The starting design is a nanobody modelled against the bacterial ribonuclease VapC, with CDR3 lying on a largely hydrophobic patch and CDR1 and CDR2 resting alongside.

Target: MKHLLDTHVAVWWLTDDRRLTRAHARVLERAERSGTPVGLSAISLWEIAKLVERRRIELDQTIDESLAELEAHPGFAVLPLSARIAVESTRLGARFPSDPVDQIIAATARCHALTLLTVDERIIESGAVAVG

Starting nanobody: DVQLVESGGGVVQPGGSLRLSCVASGYTSKSRYWGWYRQAPGKEREKVAHIFGRLFQEYADSAKGRFTISRDESKNTVYLQMNSLRPEDTAAYYCRAARNFWVKSYWGQGTLVTVSS

Predicted complex (target, then binder):
Amino acid sequence: MKHLLDTHVAVWWLTDDRRLTRAHARVLERAERSGTPVGLSAISLWEIAKLVERRRIELDQTIDESLAELEAHPGFAVLPLSARIAVESTRLGARFPSDPVDQIIAATARCHALTLLTVDERIIESGAVAVG
Amino acid sequence: DVQLVESGGGVVQPGGSLRLSCVASGYTSKSRYWGWYRQAPGKEREKVAHIFGRLFQEYADSAKGRFTISRDESKNTVYLQMNSLRPEDTAAYYCRAARNFWVKSYWGQGTLVTVSS
């Protein structure tokens, strides 16, 4: 496992959204071809549920079914919050955005030595995590 | 335009084998998701097996070791080889295809499998 997806990249990939960059699509296609799982923070599951609740995304199935399928899929590794990740999320530096979800995702990437796939310029410019 | 047609269902004795086929027509050549589902009378539809992309395969616990999903991209066909069949495998079997995991899915009409002595 080499990569962690931020929530938007995961949603764009899974819904075939045009906002997914070609560079990220190539990384994901390579992981798929090689049988290498991609990581997803458990907090992203919550964030996806909130996006559906607020009608920011529309899914073909219930949110219950969609997240259960995602968790069961061998191409994804859902990474839980842990004490180590919680502490690390407070140590990302003053330049890192204040959003708690972003902090947990970045800390998850650090603790698992993963490259974060994101388009968020604030996360990229922070230098707090390896980005792809 | 997309149409999925299942075939290969039938009546077999316990311990027997069947091979289900699902042929896609229309614009499904870019589909990354292909799955087999089943629904027994009075029960909810459940996943049996799926392929995501080229390498990711998953099986329900009840199917592991007995069933094999495979795909022939050149024929736009997905297969379910079912071995060591049991009475509890009796159900209508449905094929599912989608371009990706959460995109709108297409479903076949189903093929009936009956396992009885």

Numbering runs sequentially along each chain, without an antibody scheme. The binder's Phe101 and Trp102 share the patch around target Leu14 and Leu70, its Phe56 lies against the target's His73–Gly75 loop, and its Arg32 and Arg99 form salt bridges. Every structure here, and every verdict on whether binding rises, falls or holds, is computed rather than measured. Each mutant is made from the best design so far, the incumbent, and compared with it. All edits are in the binder.

In CDR2, Leu55 rests on target Arg33, Ser34 and Gly35. In what direction, if any, would p.Leu55Glu move predicted binding?

It stays about level, and the incumbent stands. Glutamate only grazes target Gly35, and the binder's Gly53 loses a backbone hydrogen bond to target Glu32. Leucine's contacts here seem to be worth little.

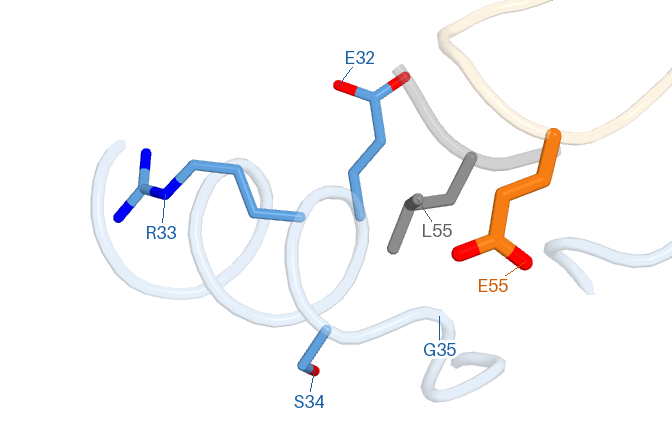
The p.Leu55Glu site beside target Glu32 to Gly35, with the old side chain gray, the new one orange and target residues blue. Only one of the repeated predictions is pictured each time, with dashes for its possible hydrogen bonds; some don't hold up in repeat predictions, and the text doesn't count them.

Phe52 touches target His73. Trp102 makes a backbone hydrogen bond with target Leu14 and contacts Leu14, Thr15, Ile48, Leu59, Ser66, Leu67 and Leu70. Is predicted binding increased, decreased or unchanged by p.Phe52Tyr/p.Trp102Phe?

Increased, and this mutant becomes the incumbent. Tyr52 adds a hydrogen bond to target Trp13 and contact with Phe76. Phe102 gives up target Leu67 and Leu70 but keeps the rest. The new hydroxyl or the smaller ring could be responsible.

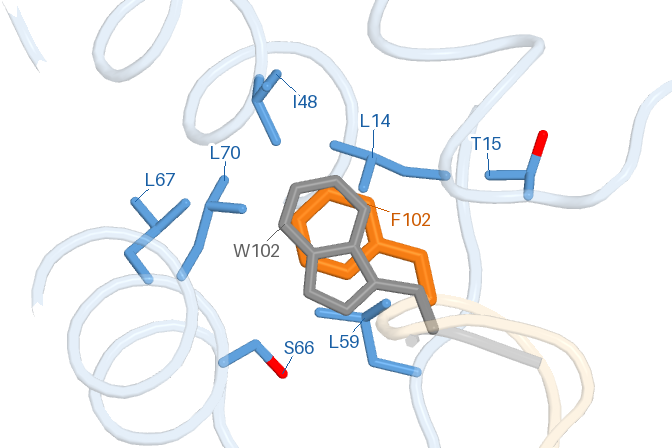
The p.Trp102Phe edit among target Leu14, Thr15, Ile48, Leu59, Ser66, Leu67 and Leu70.

Arg54 skims target Arg33, while Asn100 hydrogen-bonds to the backbone of target Trp13 and touches Leu14. Is predicted binding lower or higher after p.Arg54Glu/p.Asn100Ile?

Lower, with no reliable placement on the target. Isoleucine cannot make asparagine's side-chain hydrogen bond and may crowd the loop, but the charge reversal at 54 could equally be to blame.

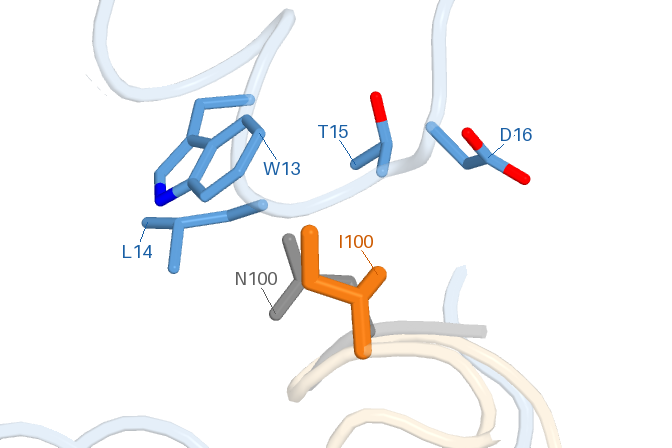
The p.Asn100Ile edit near target Trp13 to Asp16.

The edit p.Asn100Ala alters that same neighbor of target Trp13 and Leu14 by itself. Would skipping it mean missing a better predicted binder?

No, it fares about the same and is not adopted. Alanine touches target Thr15 and Asp16, and the binder's Phe101 gains a backbone hydrogen bond with Leu14, while salt bridges to target Glu29 and Glu69 lapse. Asparagine's hydrogen bond therefore looks dispensable.

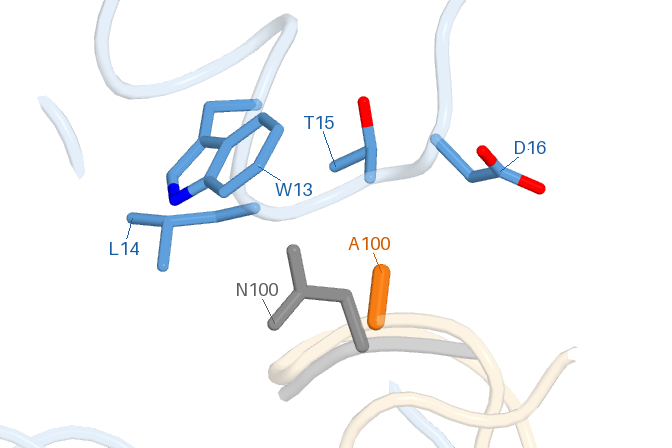
The p.Asn100Ala edit near target Trp13 to Asp16.

Tyr52 hydrogen-bonds to target Trp13, and Phe102 sits among target Leu14, Ile48 and Leu59. Does p.Tyr52Phe/p.Phe102Tyr show enhanced predicted affinity over the incumbent?

No, it is greatly diminished, and the complex cannot be modelled with confidence. The starting design accommodated Phe52, so suspicion falls on a hydroxyl entering the hydrophobic patch, though neither edit is isolated.

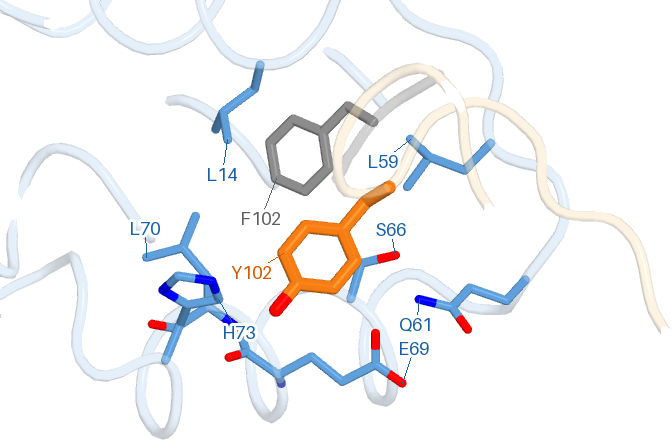
The p.Phe102Tyr edit with target Leu14, Leu59, Gln61, Ser66, Glu69, Leu70 and His73.

Which way, if at all, would predicted binding move with p.Phe102Asn alone, replacing the ring that lies against target Leu14, Ile48 and Leu59?

Sharply downward, with no dependable binding position. A small polar amide probably cannot cover the nonpolar surface that phenylalanine or tryptophan does. This single edit marks position 102 as a likely anchor.

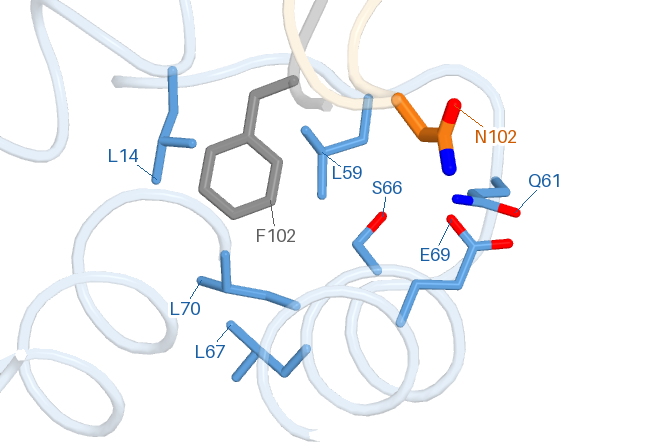
The p.Phe102Asn mutant laid onto the earlier design's pose, with target Leu14, Leu59, Gln61, Ser66, Leu67, Glu69 and Leu70.

Next along CDR3, Val103 leans on target Thr15. Does p.Val103Pro increase predicted binding, decrease it or leave it unchanged?

It is essentially unchanged, so valine stays. Proline keeps the Thr15 contact, and the binder's Tyr33 and His50 pick up target Glu69 and His73 respectively, without clear benefit. The loop apparently tolerates proline's restricted backbone here.

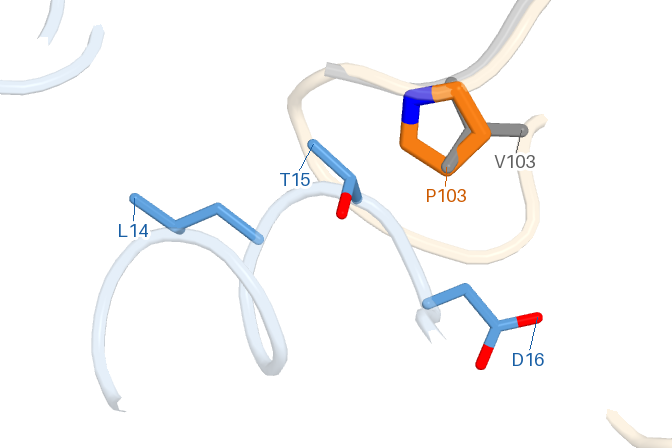
The p.Val103Pro edit beside target Leu14, Thr15 and Asp16.

Phe56 covers target Gly35, His73, Pro74 and Gly75, and Lys104 brushes target Asp60. Is predicted binding lower or higher after p.Phe56Gln/p.Lys104Glu?

Much lower, and no trustworthy pose emerges. Losing the ring may cost packing, and a glutamate near target Asp60 may be repelled. The two effects cannot be separated here.

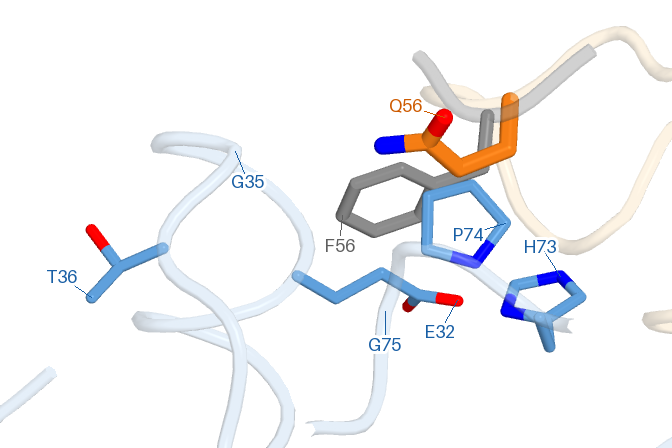
The p.Phe56Gln edit with target Glu32, Gly35, Thr36, His73, Pro74 and Gly75.

In the incumbent, Leu55 rests on target Ser34. Would passing over p.Leu55Val mean missing a better predicted binder?

Yes, it is predicted to bind better and becomes the incumbent. Valine makes only glancing contact with target Glu32, Arg33 and Gly35, which does not explain the gain. A shorter, branched side chain may simply suit the CDR2 turn.

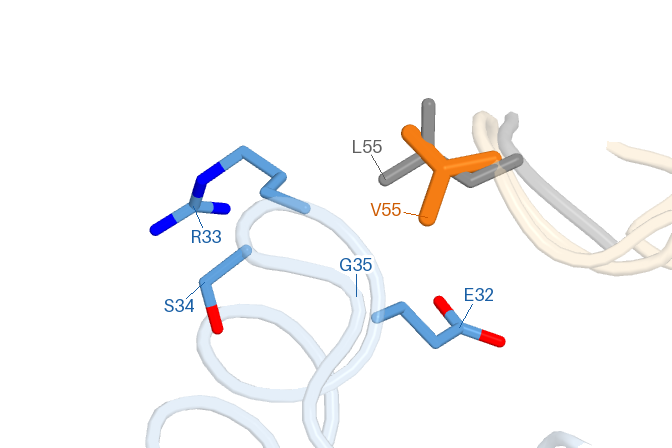
The p.Leu55Val edit beside target Glu32 to Gly35.

Arg99 lies against target Asp16 and forms a salt bridge with it. Does p.Arg99Leu enhance predicted affinity?

No, it diminishes it. Leucine still touches Asp16 but cannot pair with its charge, and the bridge from binder Lys47 to target Glu69 also goes. The positive charge at 99 seems to matter beyond mere contact.

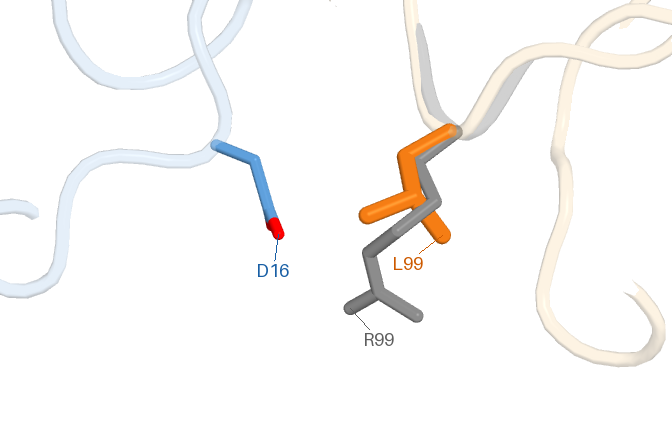
The p.Arg99Leu edit next to target Asp16.

Arg32 lies on target Trp13 and pairs with Glu29 and Glu32. Phe101 contacts target Leu14, Leu70, His73 and Phe76. In what direction, if any, would p.Arg32Pro/p.Phe101Trp move predicted binding?

Steeply downward. Pro32 makes no lasting contact, and although Trp101 keeps the same partners, the binder's Phe102 loses its backbone hydrogen bond to target Leu14. Lost salt bridges, a bulky ring shifting CDR3, or both could be the cause.

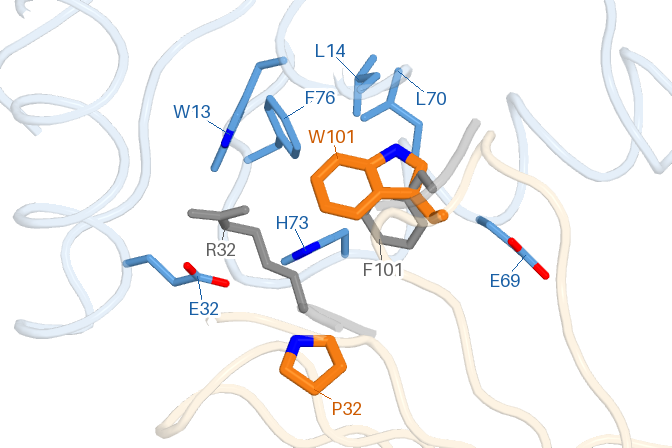
The p.Phe101Trp and p.Arg32Pro edits with target Trp13, Leu14, Glu32, Glu69, Leu70, His73 and Phe76.

Tyr52 engages target Trp13, His73 and Phe76, while Val103 touches target Thr15. Is predicted binding increased, decreased or unchanged by p.Tyr52Val/p.Val103Gln?

Greatly decreased. Val52 retains only target His73, and the binder's Arg32 loses its bridge to Glu29. Gln103 adds a hydrogen bond to the backbone of target Thr15, which does not save the mutant. The missing ring at 52 is a plausible but unproven cause.

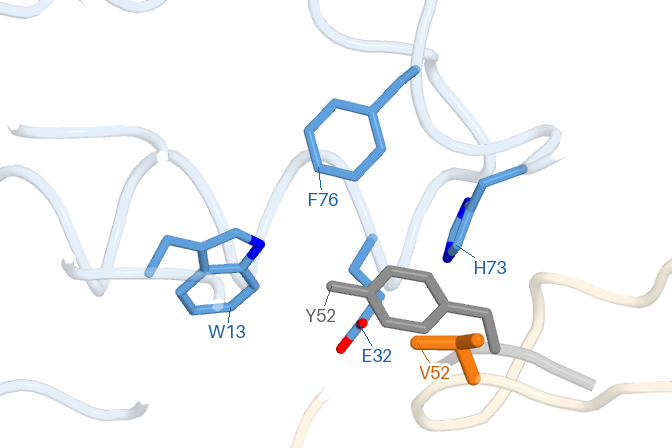
The p.Tyr52Val edit with target Trp13, Glu32, His73 and Phe76.

Gly53 just reaches target Glu32, and Phe102 occupies the patch at target Leu14, Ile48 and Leu59. Is predicted binding lower or higher after p.Gly53Asn/p.Phe102Tyr?

Far lower, with no convincing placement. Both mutants carrying Tyr102 fare this way, which fits a poorly tolerated hydroxyl, but adding a side chain at 53 could also disturb CDR2.

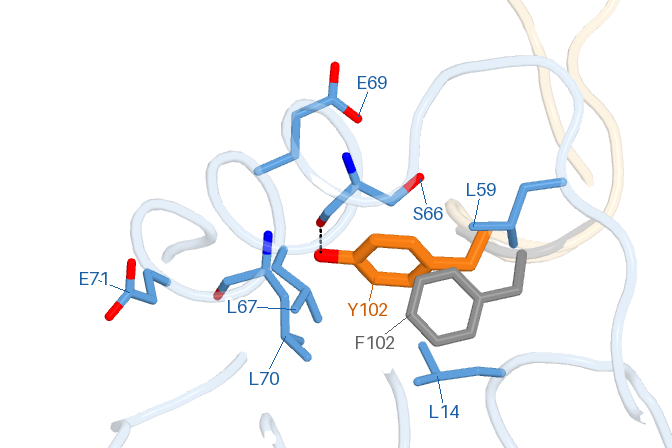
The p.Phe102Tyr edit with target Leu14, Leu59, Ser66, Leu67, Glu69, Leu70 and Glu71.

The pair p.Gly53Arg/p.Asn100Ser alters the glycine beside target Glu32 and the asparagine bonded to target Trp13. Would omitting it mean missing a better predicted binder?

No, predicted binding falls steeply and the pose is uncertain. Since alanine is tolerated at 100, the likelier culprit is arginine, where the turn may need glycine's small size or flexibility. That remains an inference.

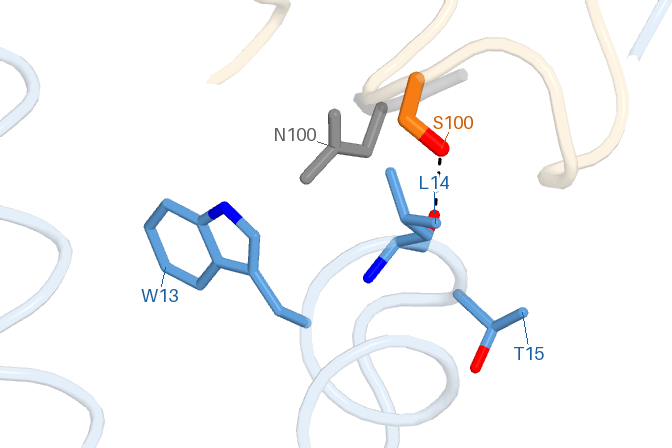
The p.Asn100Ser edit near target Trp13, Leu14 and Thr15.

Tyr33 of CDR1 grazes target Glu69, and Phe101 meets target Leu14, Leu70, His73 and Phe76. Does p.Tyr33Leu/p.Phe101Leu show enhanced predicted affinity?

Yes, greatly enhanced, and it becomes the incumbent. Leu33 has no persistent target contact, and Leu101 exchanges target Phe76 for Glu69. The binder's Tyr52 lets go of target Trp13 and Phe76 and reaches Pro74, while its Glu58 meets target Ala72 and its Lys47 loses the bridge to Glu69. Smaller side chains may let the surfaces settle together better, though neither edit can claim the credit alone. The Tyr52 hydrogen bond is evidently not essential.

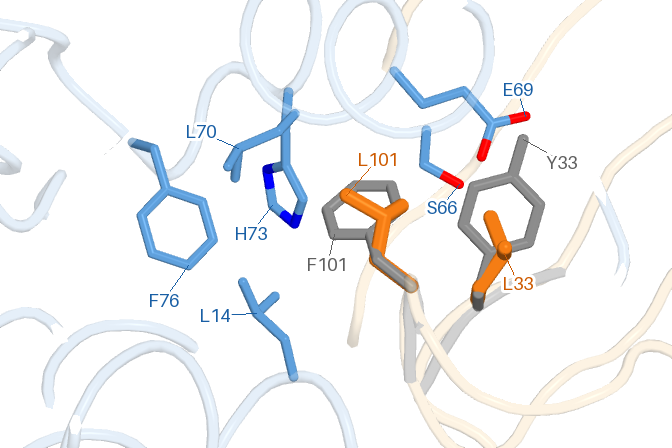
The p.Phe101Leu and p.Tyr33Leu edits with target Leu14, Ser66, Glu69, Leu70, His73 and Phe76.

Ser105 has a hydrogen bond, involving the backbone, with target Asp60. Which way, if at all, would p.Ser105Glu move predicted binding?

Downward. The bond disappears and glutamate scarcely reaches Asp60, plausibly because the two negative charges repel.

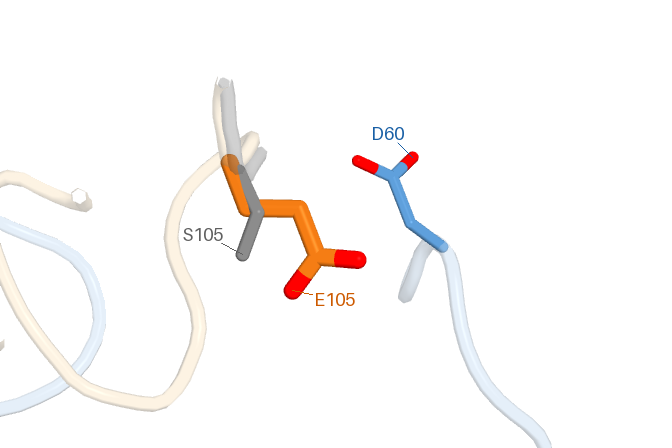
The p.Ser105Glu edit next to target Asp60.

Phe56 now spans target Gly35, Thr36, Pro74 and Gly75. Does p.Phe56Ser increase predicted binding, decrease it or leave it unchanged?

It decreases it. Serine keeps only target Pro74. Glycine and proline offer a surface that suits a flat ring, and serine is probably too small to cover it.

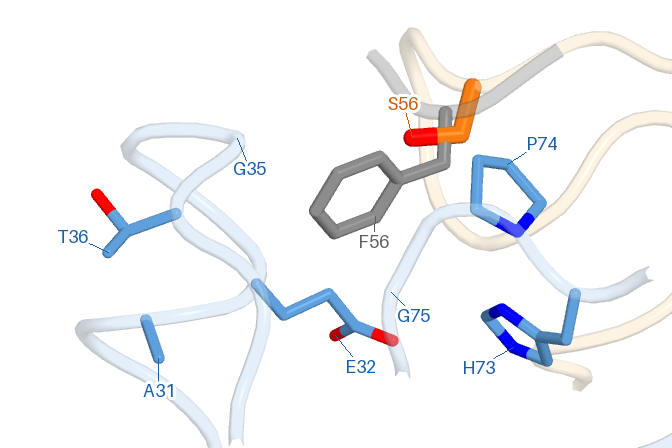
The p.Phe56Ser edit with target Ala31, Glu32, Gly35, Thr36, His73, Pro74 and Gly75.

Is predicted binding lower or higher after p.Phe56Asp, which replaces the same ring over target Gly35, Thr36, Pro74 and Gly75?

Far lower. Aspartate also keeps only target Pro74, and the binder's Arg99 loses its packing against target Asp16. The larger drop than with serine suggests an added penalty for negative charge, perhaps from nearby target Glu32.

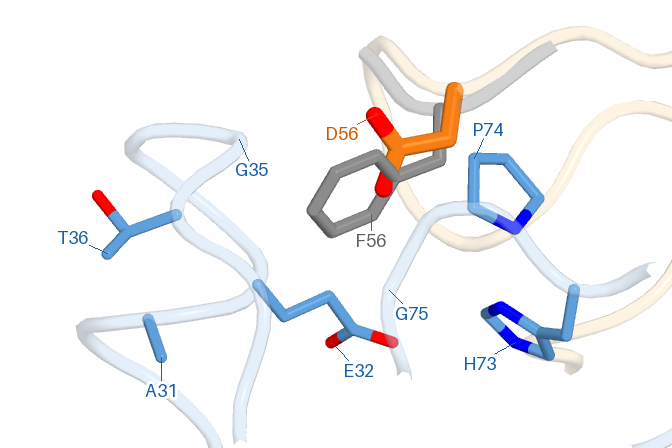
The p.Phe56Asp edit with target Ala31, Glu32, Gly35, Thr36, His73, Pro74 and Gly75.

The best design overall carries p.Tyr33Leu/p.Phe52Tyr/p.Leu55Val/p.Phe101Leu/p.Trp102Phe. It is predicted to bind far better than the start, with a confidently modelled interface.

Final nanobody: DVQLVESGGGVVQPGGSLRLSCVASGYTSKSRLWGWYRQAPGKEREKVAHIYGRVFQEYADSAKGRFTISRDESKNTVYLQMNSLRPEDTAAYYCRAARNLFVKSYWGQGTLVTVSS

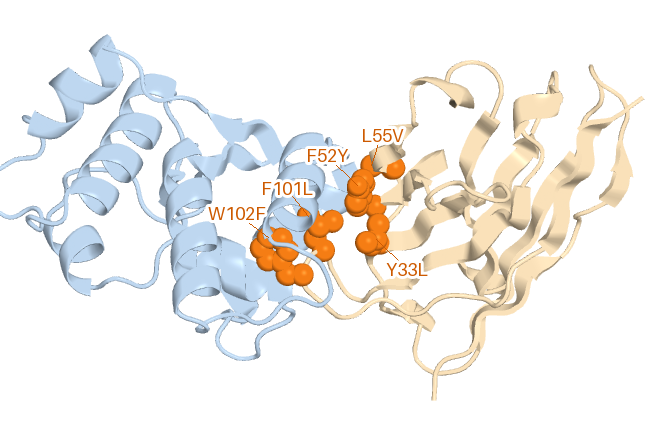
The whole final complex, with the target pale blue, the binder pale orange and side chains that differ from the start as orange spheres.

The predictions favor a binder with two hydrophobic anchors: Phe102 against target Leu14, Ile48 and Leu59, and Phe56 across target Gly35, Thr36, Pro74 and Gly75. Between them, the best design places an aromatic residue at 52 on target His73 and a modest leucine at 101, which arrives together with Leu33. Around this core, the predictions favor Arg99 facing target Asp16, Ser105 beside target Asp60, and a compact valine at 55. The best design also pairs Arg32 with target Glu32 and Arg96 with target Glu69, though neither is tested alone. Positions 100 and 103 tolerate alanine and proline respectively.

The predictions argue against small polar residues at either anchor, loss of the charge at 99, and acidic residues at 56 or 105. On the weaker evidence of paired edits, they also discourage tyrosine at 102, replacing Gly53, and removing the ring at 52.